The starting design is a 91-residue, three-helix minibinder, and its target is a DUF1844 domain-containing protein from a Marinimicrobia bacterium. Nothing here has been tested at the bench: all structures and binding outcomes are computed.

Target sequence: MSEDKREKDKVLFISLVQSLAANCWIQLGKHINPVTGKLEKNLKEASFTIDLLDMLQAKTNGNLSPEEAAFLEKTISELKMNYVDEKMKEEKGQKKEGKEEGKEPSPAEENKKKEEKKRETRELNK

Starting design: NDDEEFAKDLAILVFQNAIIYFSFYAEGKGGDVDEDDAIDFYKDFVDNFLSFVSSEKLKKLLKKYLDKLLDKFIEAIKKILKILKKLKKNQ

Predicted complex (target, then binder):
Amino acid sequence: MSEDKREKDKVLFISLVQSLAANCWIQLGKHINPVTGKLEKNLKEASFTIDLLDMLQAKTNGNLSPEEAAFLEKTISELKMNYVDEKMKEEKGQKKEGKEEGKEPSPAEENKKKEEKKRETRELNK
Amino acid sequence: NDDEEFAKDLAILVFQNAIIYFSFYAEGKGGDVDEDDAIDFYKDFVDNFLSFVSSEKLKKLLKKYLDKLLDKFIEAIKKILKILKKLKKNQ
């Protein structure tokens, strides 16, 4: 009975993580939304979905089977890596498109933001 | 009975995920996928999900309901493939 419920909870958990990850892939702009047929990139929403997955990991700490923990960890790591990649592309594109001396943030300020994101992502992957 | 109803409900969630992840796969192939590719993808997706299931009783029940959903999966992905082909033409 207790083992049966644990098994059912495990497979429900895997399915939930798959669904959240799918949403995040669309929000990252890595894939189109298959319902609308449109590229619906929104990095703010992607960051929120990653925060939701981080919260899920924290709240389930100590209660996951090794398989569940590994799947969630791999999923979060892949999404965070791709978020950083897309955020870097966005920042480079904004610099290139609107870049003229006098109004643009300095390269040092943008490098600090990139380093903060790398460090934050590295800590969340731990 | 309770196990059978659980497997039936879970199969629907897995099936819905399979549709979305198929669209990601097909997009990566530029929409150059056919119905046989979709059948193979569905079987692989199902097998991968079942690898997390330790209970042989639950695994058999879940596979039973997922196999029953194959025709619905094929119908659903036909719409997705039409969308992807339109997007390829517009690029």
């Amino acid at each position: 009975m207790s083992e049966d419920k644990r098994e059912k909870d495990k497979v429900l958990f895997i399915s939930l993580v798959q669904s959240l990850a799918a949403n995040c892939w669309i929000q990252l702009g890595k894939h189109i939304n298959p319902v609308t047929g449109k590229l619906e990139k929104n990095l703010k929403e992607a960051s929120f979905t990653i925060d939701l997955l981080d919260m899920l990991q924290a709240k389930t700490n100590g209660n996951l089977s090794p398989e569940e923990a590994a799947f969630l960890e791999k999923t979060i790591s892949e999404l965070k890596m791709n978020y950083v990649d897309e955020k870097m592309k966005e920042e480079k594109g904004q610099k290139k498109e609107g870049k003229e001396e006098g109004k643009e943030p300095s390269p040092a300020e943008e490098n600090k933001k990139k380093e903060e994101k790398k460090r934050e992502t590295r800590e969340l992957n731990k | 009975n309770d196990d059978e109803e659980f497997a039936k409900d879970l199969a629907i969630l897995v099936f819905q995920n399979a549709i979305i992840y198929f669209s990601f796969y097909a997009e990566g192939k530029g929409g150059d996928v056919d119905e046989d590719d979709a059948i193979d993808f569905y079987k692989d997706f199902v097998d991968n999900f079942l690898s997390f299931v330790s209970s042989e009783k639950l695994k058999k029940l879940l596979k039973k309901y997922l196999d029953k959903l194959l025709d619905k999966f094929i119908e659903a992905i036909k719409k997705i493939l039409k969308i992807l082909k339109k997007l390829k033409k517009n690029q």

The binder's first helix runs along the target. At one end, binder Asp3 forms a salt bridge with target Lys8, and binder Phe6 covers target Lys8, Val11 and Leu12. Midway, binder Asn17 and Tyr21 hydrogen-bond to the target's helix. At the far end, binder Phe24 nestles among target Ala22, Trp25, Ile26 and His31. The binder's second helix lays Phe49 and Phe52 against target Ile14, while its third meets the target loop carrying Ile32, Pro34 and Gly37.

All substitutions are in the binder. Each design is built from and compared with the current lead, initially the starting design.

## Design 1: positions 24 and 45

In this binder, Phe24Val + Phe45Leu is predicted to reduce binding. Valine keeps target Trp25 and picks up Lys30, but loses Ala22, Ile26 and His31. Leucine gives up Phe45's faint contact with target Gln18. The binder resettles, breaking hydrogen bonds from its Asn17 and Tyr21 to the target backbone. Underfilling the site at 24 is a plausible cause, though neither substitution is tested alone.

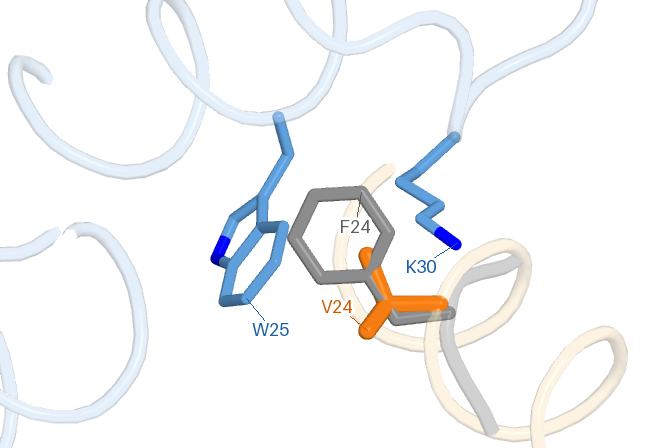
Phe24Val near target Trp25 and Lys30, with the old binder overlaid on the new pose; in close-ups, old side chains are gray, new ones orange and target residues blue. Each close-up shows one of several predicted models, with close polar atoms joined by dashes; the text follows the consensus of the predictions, so the two can differ.

## Design 2: positions 6, 54 and 87

As a variant of the current lead, Phe6Leu + Ser54Thr + Leu87Ile is a stronger binder in the model. Leu6 retains only target Lys8. Thr54 keeps the backbone hydrogen bond to target Glu7 but drops the bond to Lys10, and position 87 moves from target Ile32 to Gly37. Elsewhere, binder Asn17 and Phe49 engage target Gln18, while Asp3 loses its salt bridge. This mixed exchange does not single out a cause. All three substitutions carry forward into the new lead.

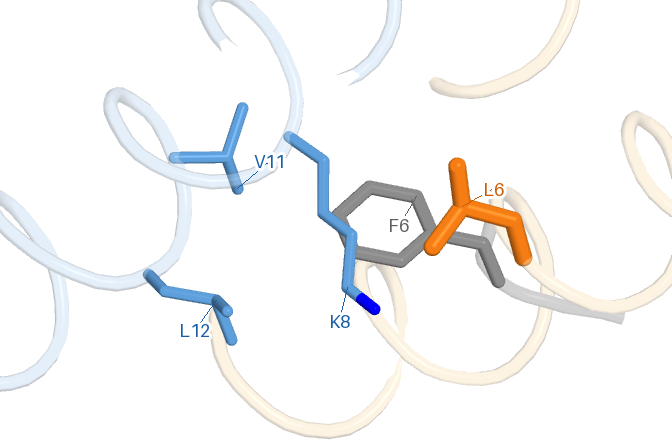
Phe6Leu with target Lys8, Val11 and Leu12.

## Design 3: positions 21 and 54

The Tyr21Trp + Thr54Ser variant shows essentially unchanged predicted binding. Tryptophan keeps the hydrogen bond to the backbone of target Gln18 and loses the one to Ala22, while its larger ring reaches Ala21 and Trp25. Ser54 regains target Lys10. Gains and losses may cancel, and the lead stays as it is.

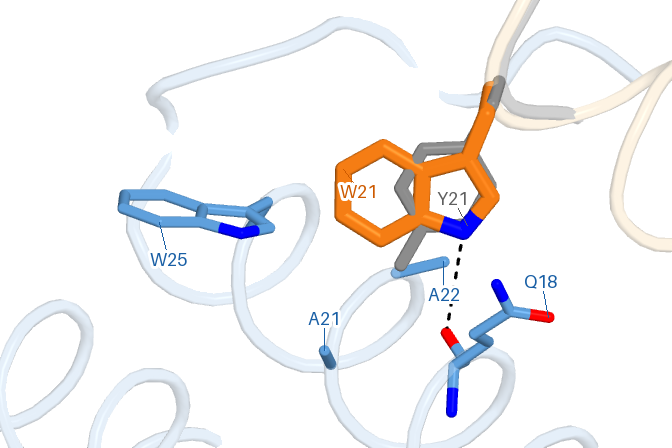
Tyr21Trp with target Gln18, Ala21, Ala22 and Trp25.

## Design 4: positions 6, 24 and 87

For Leu6Pro + Phe24Glu + Ile87Ala, the computed verdict is a severely impaired binder. The model cannot place it reliably, so its new contacts are unknown. Proline tends to disrupt helices, glutamate brings charge to a largely nonpolar site, and alanine shortens the side chain that met target Gly37. Any of these could contribute.

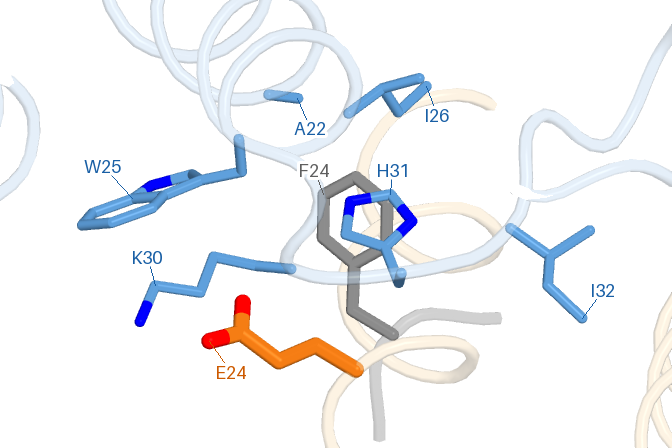
Phe24Glu with target Ala22, Trp25, Ile26, Lys30, His31 and Ile32.

## Design 5: positions 52 and 54

Here, Phe52Ile + Thr54Val reduces predicted binding. Phe52 spans target Ile14, Glu67 and Phe71, whereas isoleucine reaches Ile14 and Lys10. Val54 leans against target Glu7, and both positions keep their backbone hydrogen bonds. Binder Asp3 recovers its salt bridge, but that may not offset the lost aromatic reach or the missing hydroxyl at 54.

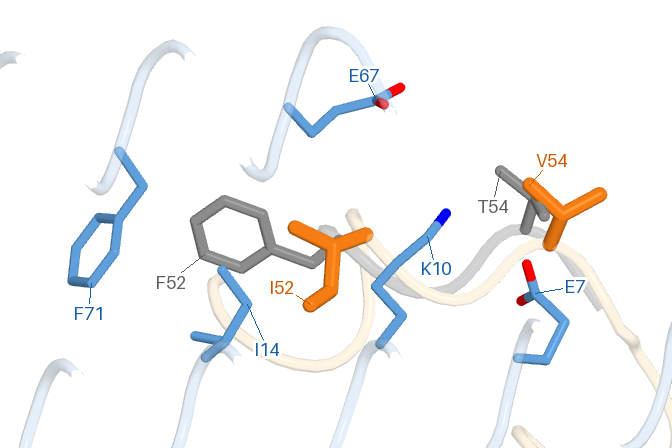
Phe52Ile + Thr54Val with target Glu7, Lys10, Ile14, Glu67 and Phe71.

## Design 6: position 10

Relative to the current lead, Leu10Glu is expected to be a weaker binder. Glutamate keeps leucine's contacts with target Val11 and Leu12 and adds a hydrogen bond to Ser15. The Asp3 salt bridge returns, while binder Phe49 leaves target Gln18. The contacts do not clearly explain the decline, though a charge beside nonpolar residues may carry a cost in this setting.

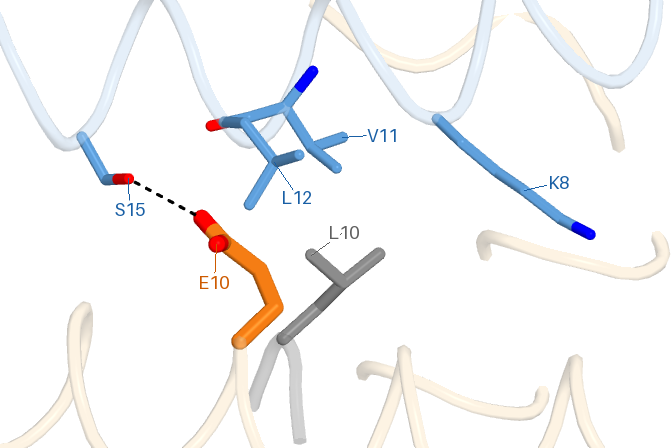
Leu10Glu with target Lys8, Val11, Leu12 and Ser15.

## Design 7: positions 24 and 53

The Phe24Tyr + Val53Ile variant shows reduced binding in the model. Tyrosine preserves the ring's contacts and adds a hydrogen bond to the backbone of target Ala22. Where Val53 only grazes the target, isoleucine rests against its Lys10 and Val11. These apparent gains leave the result unexplained, a reminder that extra contacts need not mean a better fit.

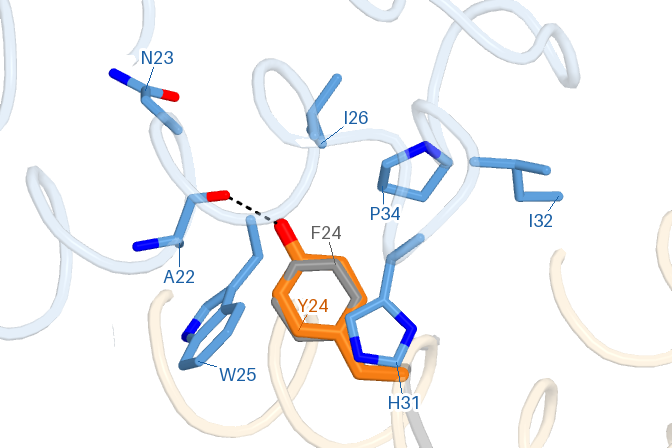
Phe24Tyr with target Ala22, Asn23, Trp25, Ile26, His31, Ile32 and Pro34.

## Design 8: positions 13 and 54

Leu13Phe + Thr54Ser is judged a greatly impaired binder by the model. Leu13 just brushes target Leu12 and Ser15, whereas phenylalanine presses against Ser15. Ser54 keeps the backbone bond to target Glu7, without reaching Lys10 this time. Since serine is tolerated in design 3, suspicion falls on the bulky ring, but the contacts do not account for so large a drop.

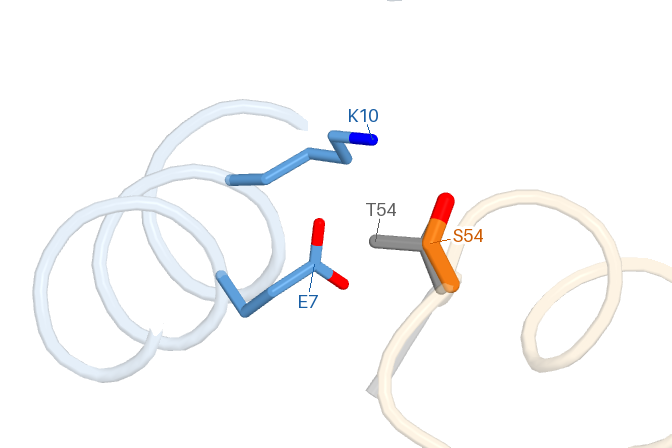
Thr54Ser near target Glu7 and Lys10, with the old binder overlaid on the new pose.

## Design 9: position 28

In this binder, Gly28Asp is predicted to boost binding. Glycine has no lasting contact with the target, and aspartate only skims its His31. So light a touch explains little. Replacing flexible glycine may steady the end of the first helix, or the negative charge may suit the histidine's surroundings. Asp28 joins the current lead.

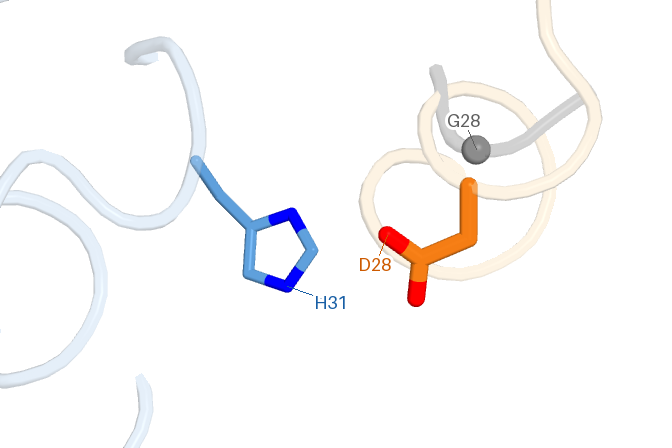
Gly28Asp with target His31.

## Design 10: positions 6 and 13

Against this lead, Leu6Phe + Leu13Phe is modelled as a weaker binder. Phe6 regains target Val11 and Leu12, and the Asp3 salt bridge re-forms. Phe13 lies against target Ser15 and Ser19, while binder Asn17 and Phe49 lose their links to Gln18. The larger residue at 13 may be disturbing the middle of the interface.

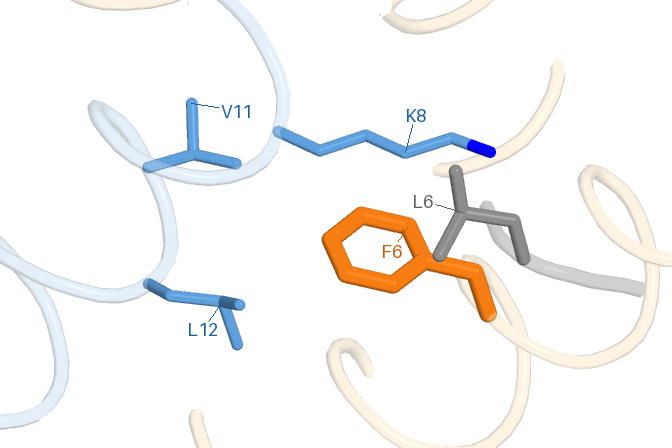
Leu6Phe with target Lys8, Val11 and Leu12.

## Design 11: position 13

The Leu13Phe variant shows reduced predicted binding. This time the ring settles on target Leu12, which leucine hardly reaches. Tested alone, the substitution is unfavorable, so it probably contributes to the losses in designs 8 and 10. The ring finds different partners in each, suggesting that it has no well-fitting site.

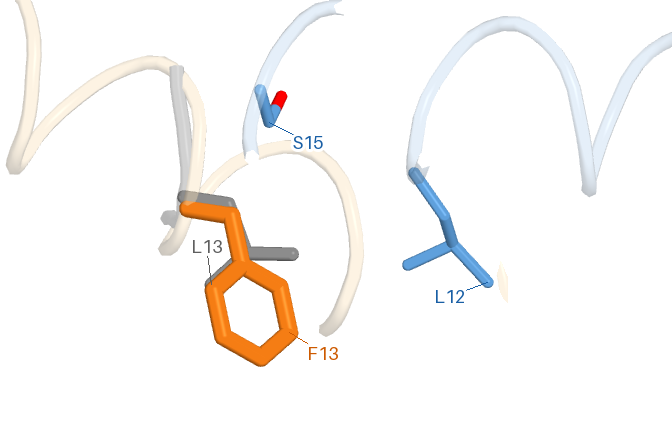
Leu13Phe with target Leu12 and Ser15.

## Design 12: positions 21, 27 and 58

For Tyr21Arg + Glu27Asp + Leu58Phe, the predicted verdict is a much poorer binder, and no dependable bound arrangement emerges. Arginine replaces the ring that lies over target Gln18 and Ala22. Aspartate may be too short to reproduce Glu27's hydrogen bonds to target His31 and the Ile32 backbone, and Phe58 adds bulk where leucine meets target Glu7. Their effects cannot be separated.

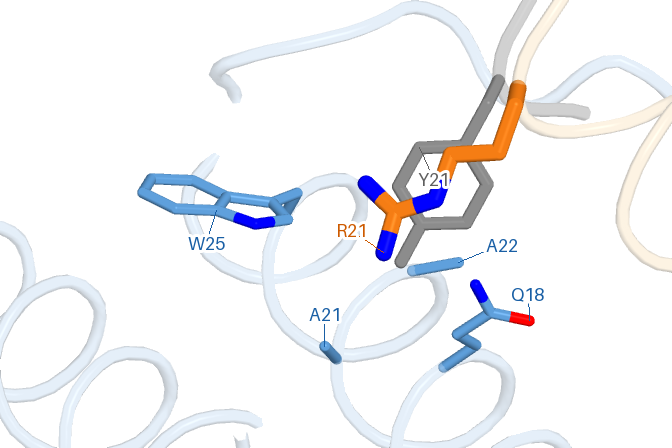
Tyr21Arg with target Gln18, Ala21, Ala22 and Trp25.

## Design 13: position 23

In the model, Ser23Lys reduces binding. Serine fits against target Pro34, while lysine makes only glancing contact with Pro34 and Ile32. The binder moves, and its Ile80 also loses Pro34. A long, charged side chain seems poorly suited to this close approach to a nonpolar stretch of loop.

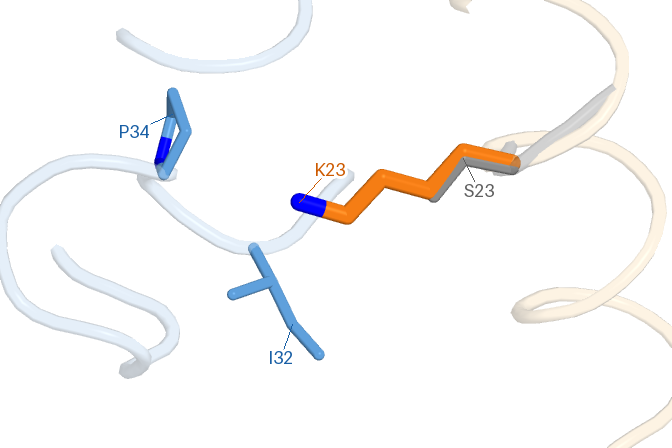
Ser23Lys near target Ile32 and Pro34, with the old binder overlaid on the new pose.

## Design 14: positions 6 and 10

As a variant of the current lead, Leu6Phe + Leu10Glu is predicted to be a stronger binder. Phe6 extends from target Lys8 onto Val11 and Leu12, and Glu10 hydrogen-bonds to target Ser15 while keeping leucine's contacts. The binder adjusts its position and restores the Asp3 salt bridge, although its Phe49 loses target Gln18 and its Thr54 loses a bond to target Lys10 that had re-formed in the lead.

Both substitutions have appeared in losing designs, so context matters. Phe6 may supply nonpolar coverage that makes Glu10 affordable, though Asp28 has also arrived since design 6. Both carry forward.

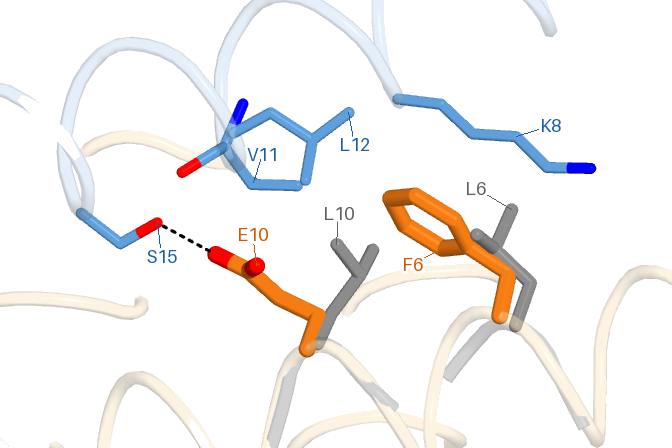
Leu6Phe + Leu10Glu near target Lys8, Val11, Leu12 and Ser15, with the old binder overlaid on the new pose.

## Design 15: positions 24, 45 and 49

The Phe24Asn + Phe45His + Phe49Val variant shows sharply reduced predicted binding. Like valine before it, Asn24 reaches only target Trp25 and Lys30. His45 stays marginal near target Gln18, and Val49 loses the ring's firm contact with target Val11 and Ile14. As the binder repositions, its Ile20 leaves target Pro34. Shrinking two well-seated aromatic residues together probably removes too much support.

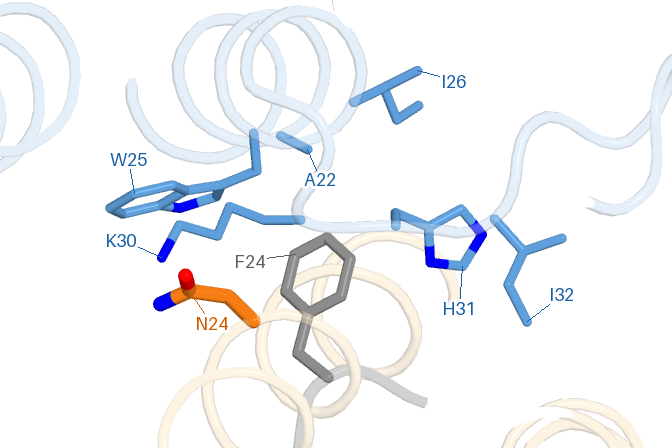
Phe24Asn with target Ala22, Trp25, Ile26, Lys30, His31 and Ile32.

## Design 16: position 41

Phe41Tyr comes out as a roughly equivalent binder in the prediction. Neither ring makes sustained contact with the target, so the added hydroxyl appears to have little to do there. The lead keeps phenylalanine.

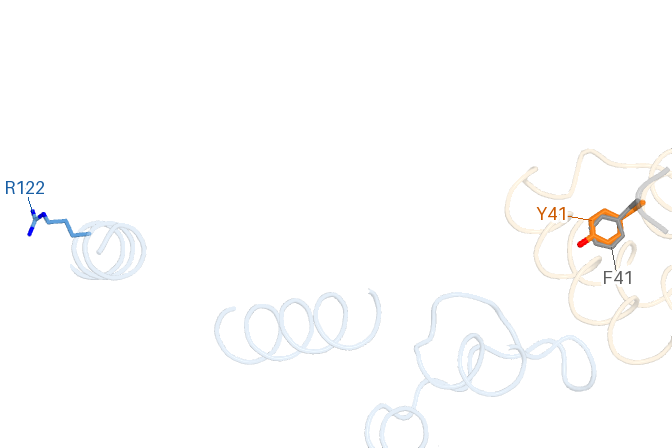
Phe41Tyr with target Arg122.

## Design 17: positions 28 and 83

In this binder, Asp28Ala + Ile83Leu is expected to reduce binding. Alanine loses the light contact with target His31, while Leu83 keeps target Gly37 and adds Pro34. The binder shifts, and its Asn17 loses a hydrogen bond to target Ser19. Alanine favors helices, so the decline hints that Asp28 offers more than helix stability, but Leu83 could also be responsible.

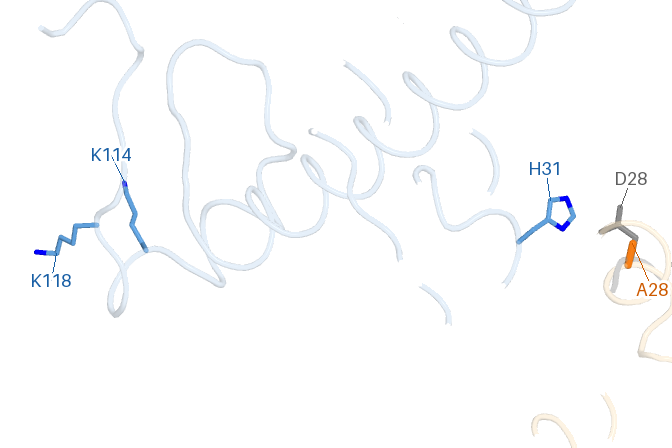
Asp28Ala with target His31, Lys114 and Lys118.

## The final design

Design 14 is the best overall, with a confidently modelled interface and far better predicted binding than the start. It carries Leu10Glu + Gly28Asp + Ser54Thr + Leu87Ile, with position 6 back to its original phenylalanine.

Final sequence: NDDEEFAKDEAILVFQNAIIYFSFYAEDKGGDVDEDDAIDFYKDFVDNFLSFVTSEKLKKLLKKYLDKLLDKFIEAIKKILKILKKIKKNQ

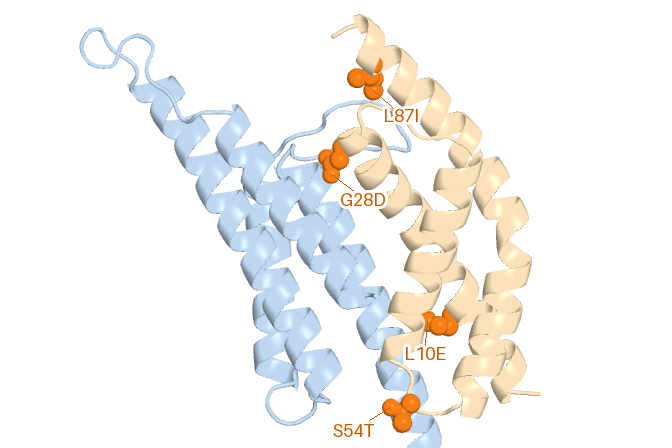
The final complex, with the target pale blue, the binder pale orange and side chains that differ from the start as orange spheres.

## What this target wants

The predictions favor aromatic side chains spread along the interface: binder Phe6 over target Val11 and Leu12, Phe49 and Phe52 around target Ile14, tyrosine or perhaps tryptophan at 21 over target Ala22, and Phe24 against target Trp25 and Ile26. Every design replacing Phe24 fares worse, although each also carries other substitutions.

Polar residues are favored where they have partners: binder Asp3 with target Lys8, Asn17 with target Ser15, Gln18 and Ser19, and Glu27 with target His31. Binder Glu10 reaches target Ser15, but is favored only alongside Phe6 and Asp28. Aspartate is preferred to glycine at 28, and the binder's loop at Thr54 and Ser55 holds target Glu7 through backbone hydrogen bonds. Against the target's loop from Ile32 to Gly37, the best design keeps a small residue at 23 and aliphatic ones at 20, 80, 83, 84 and 87.

The predictions argue most directly against phenylalanine at 13 and lysine at 23. With less certainty, they also discourage shrinking the aromatics at 24, 49 and 52, placing a charge at 21 or 24, or putting proline in the first helix.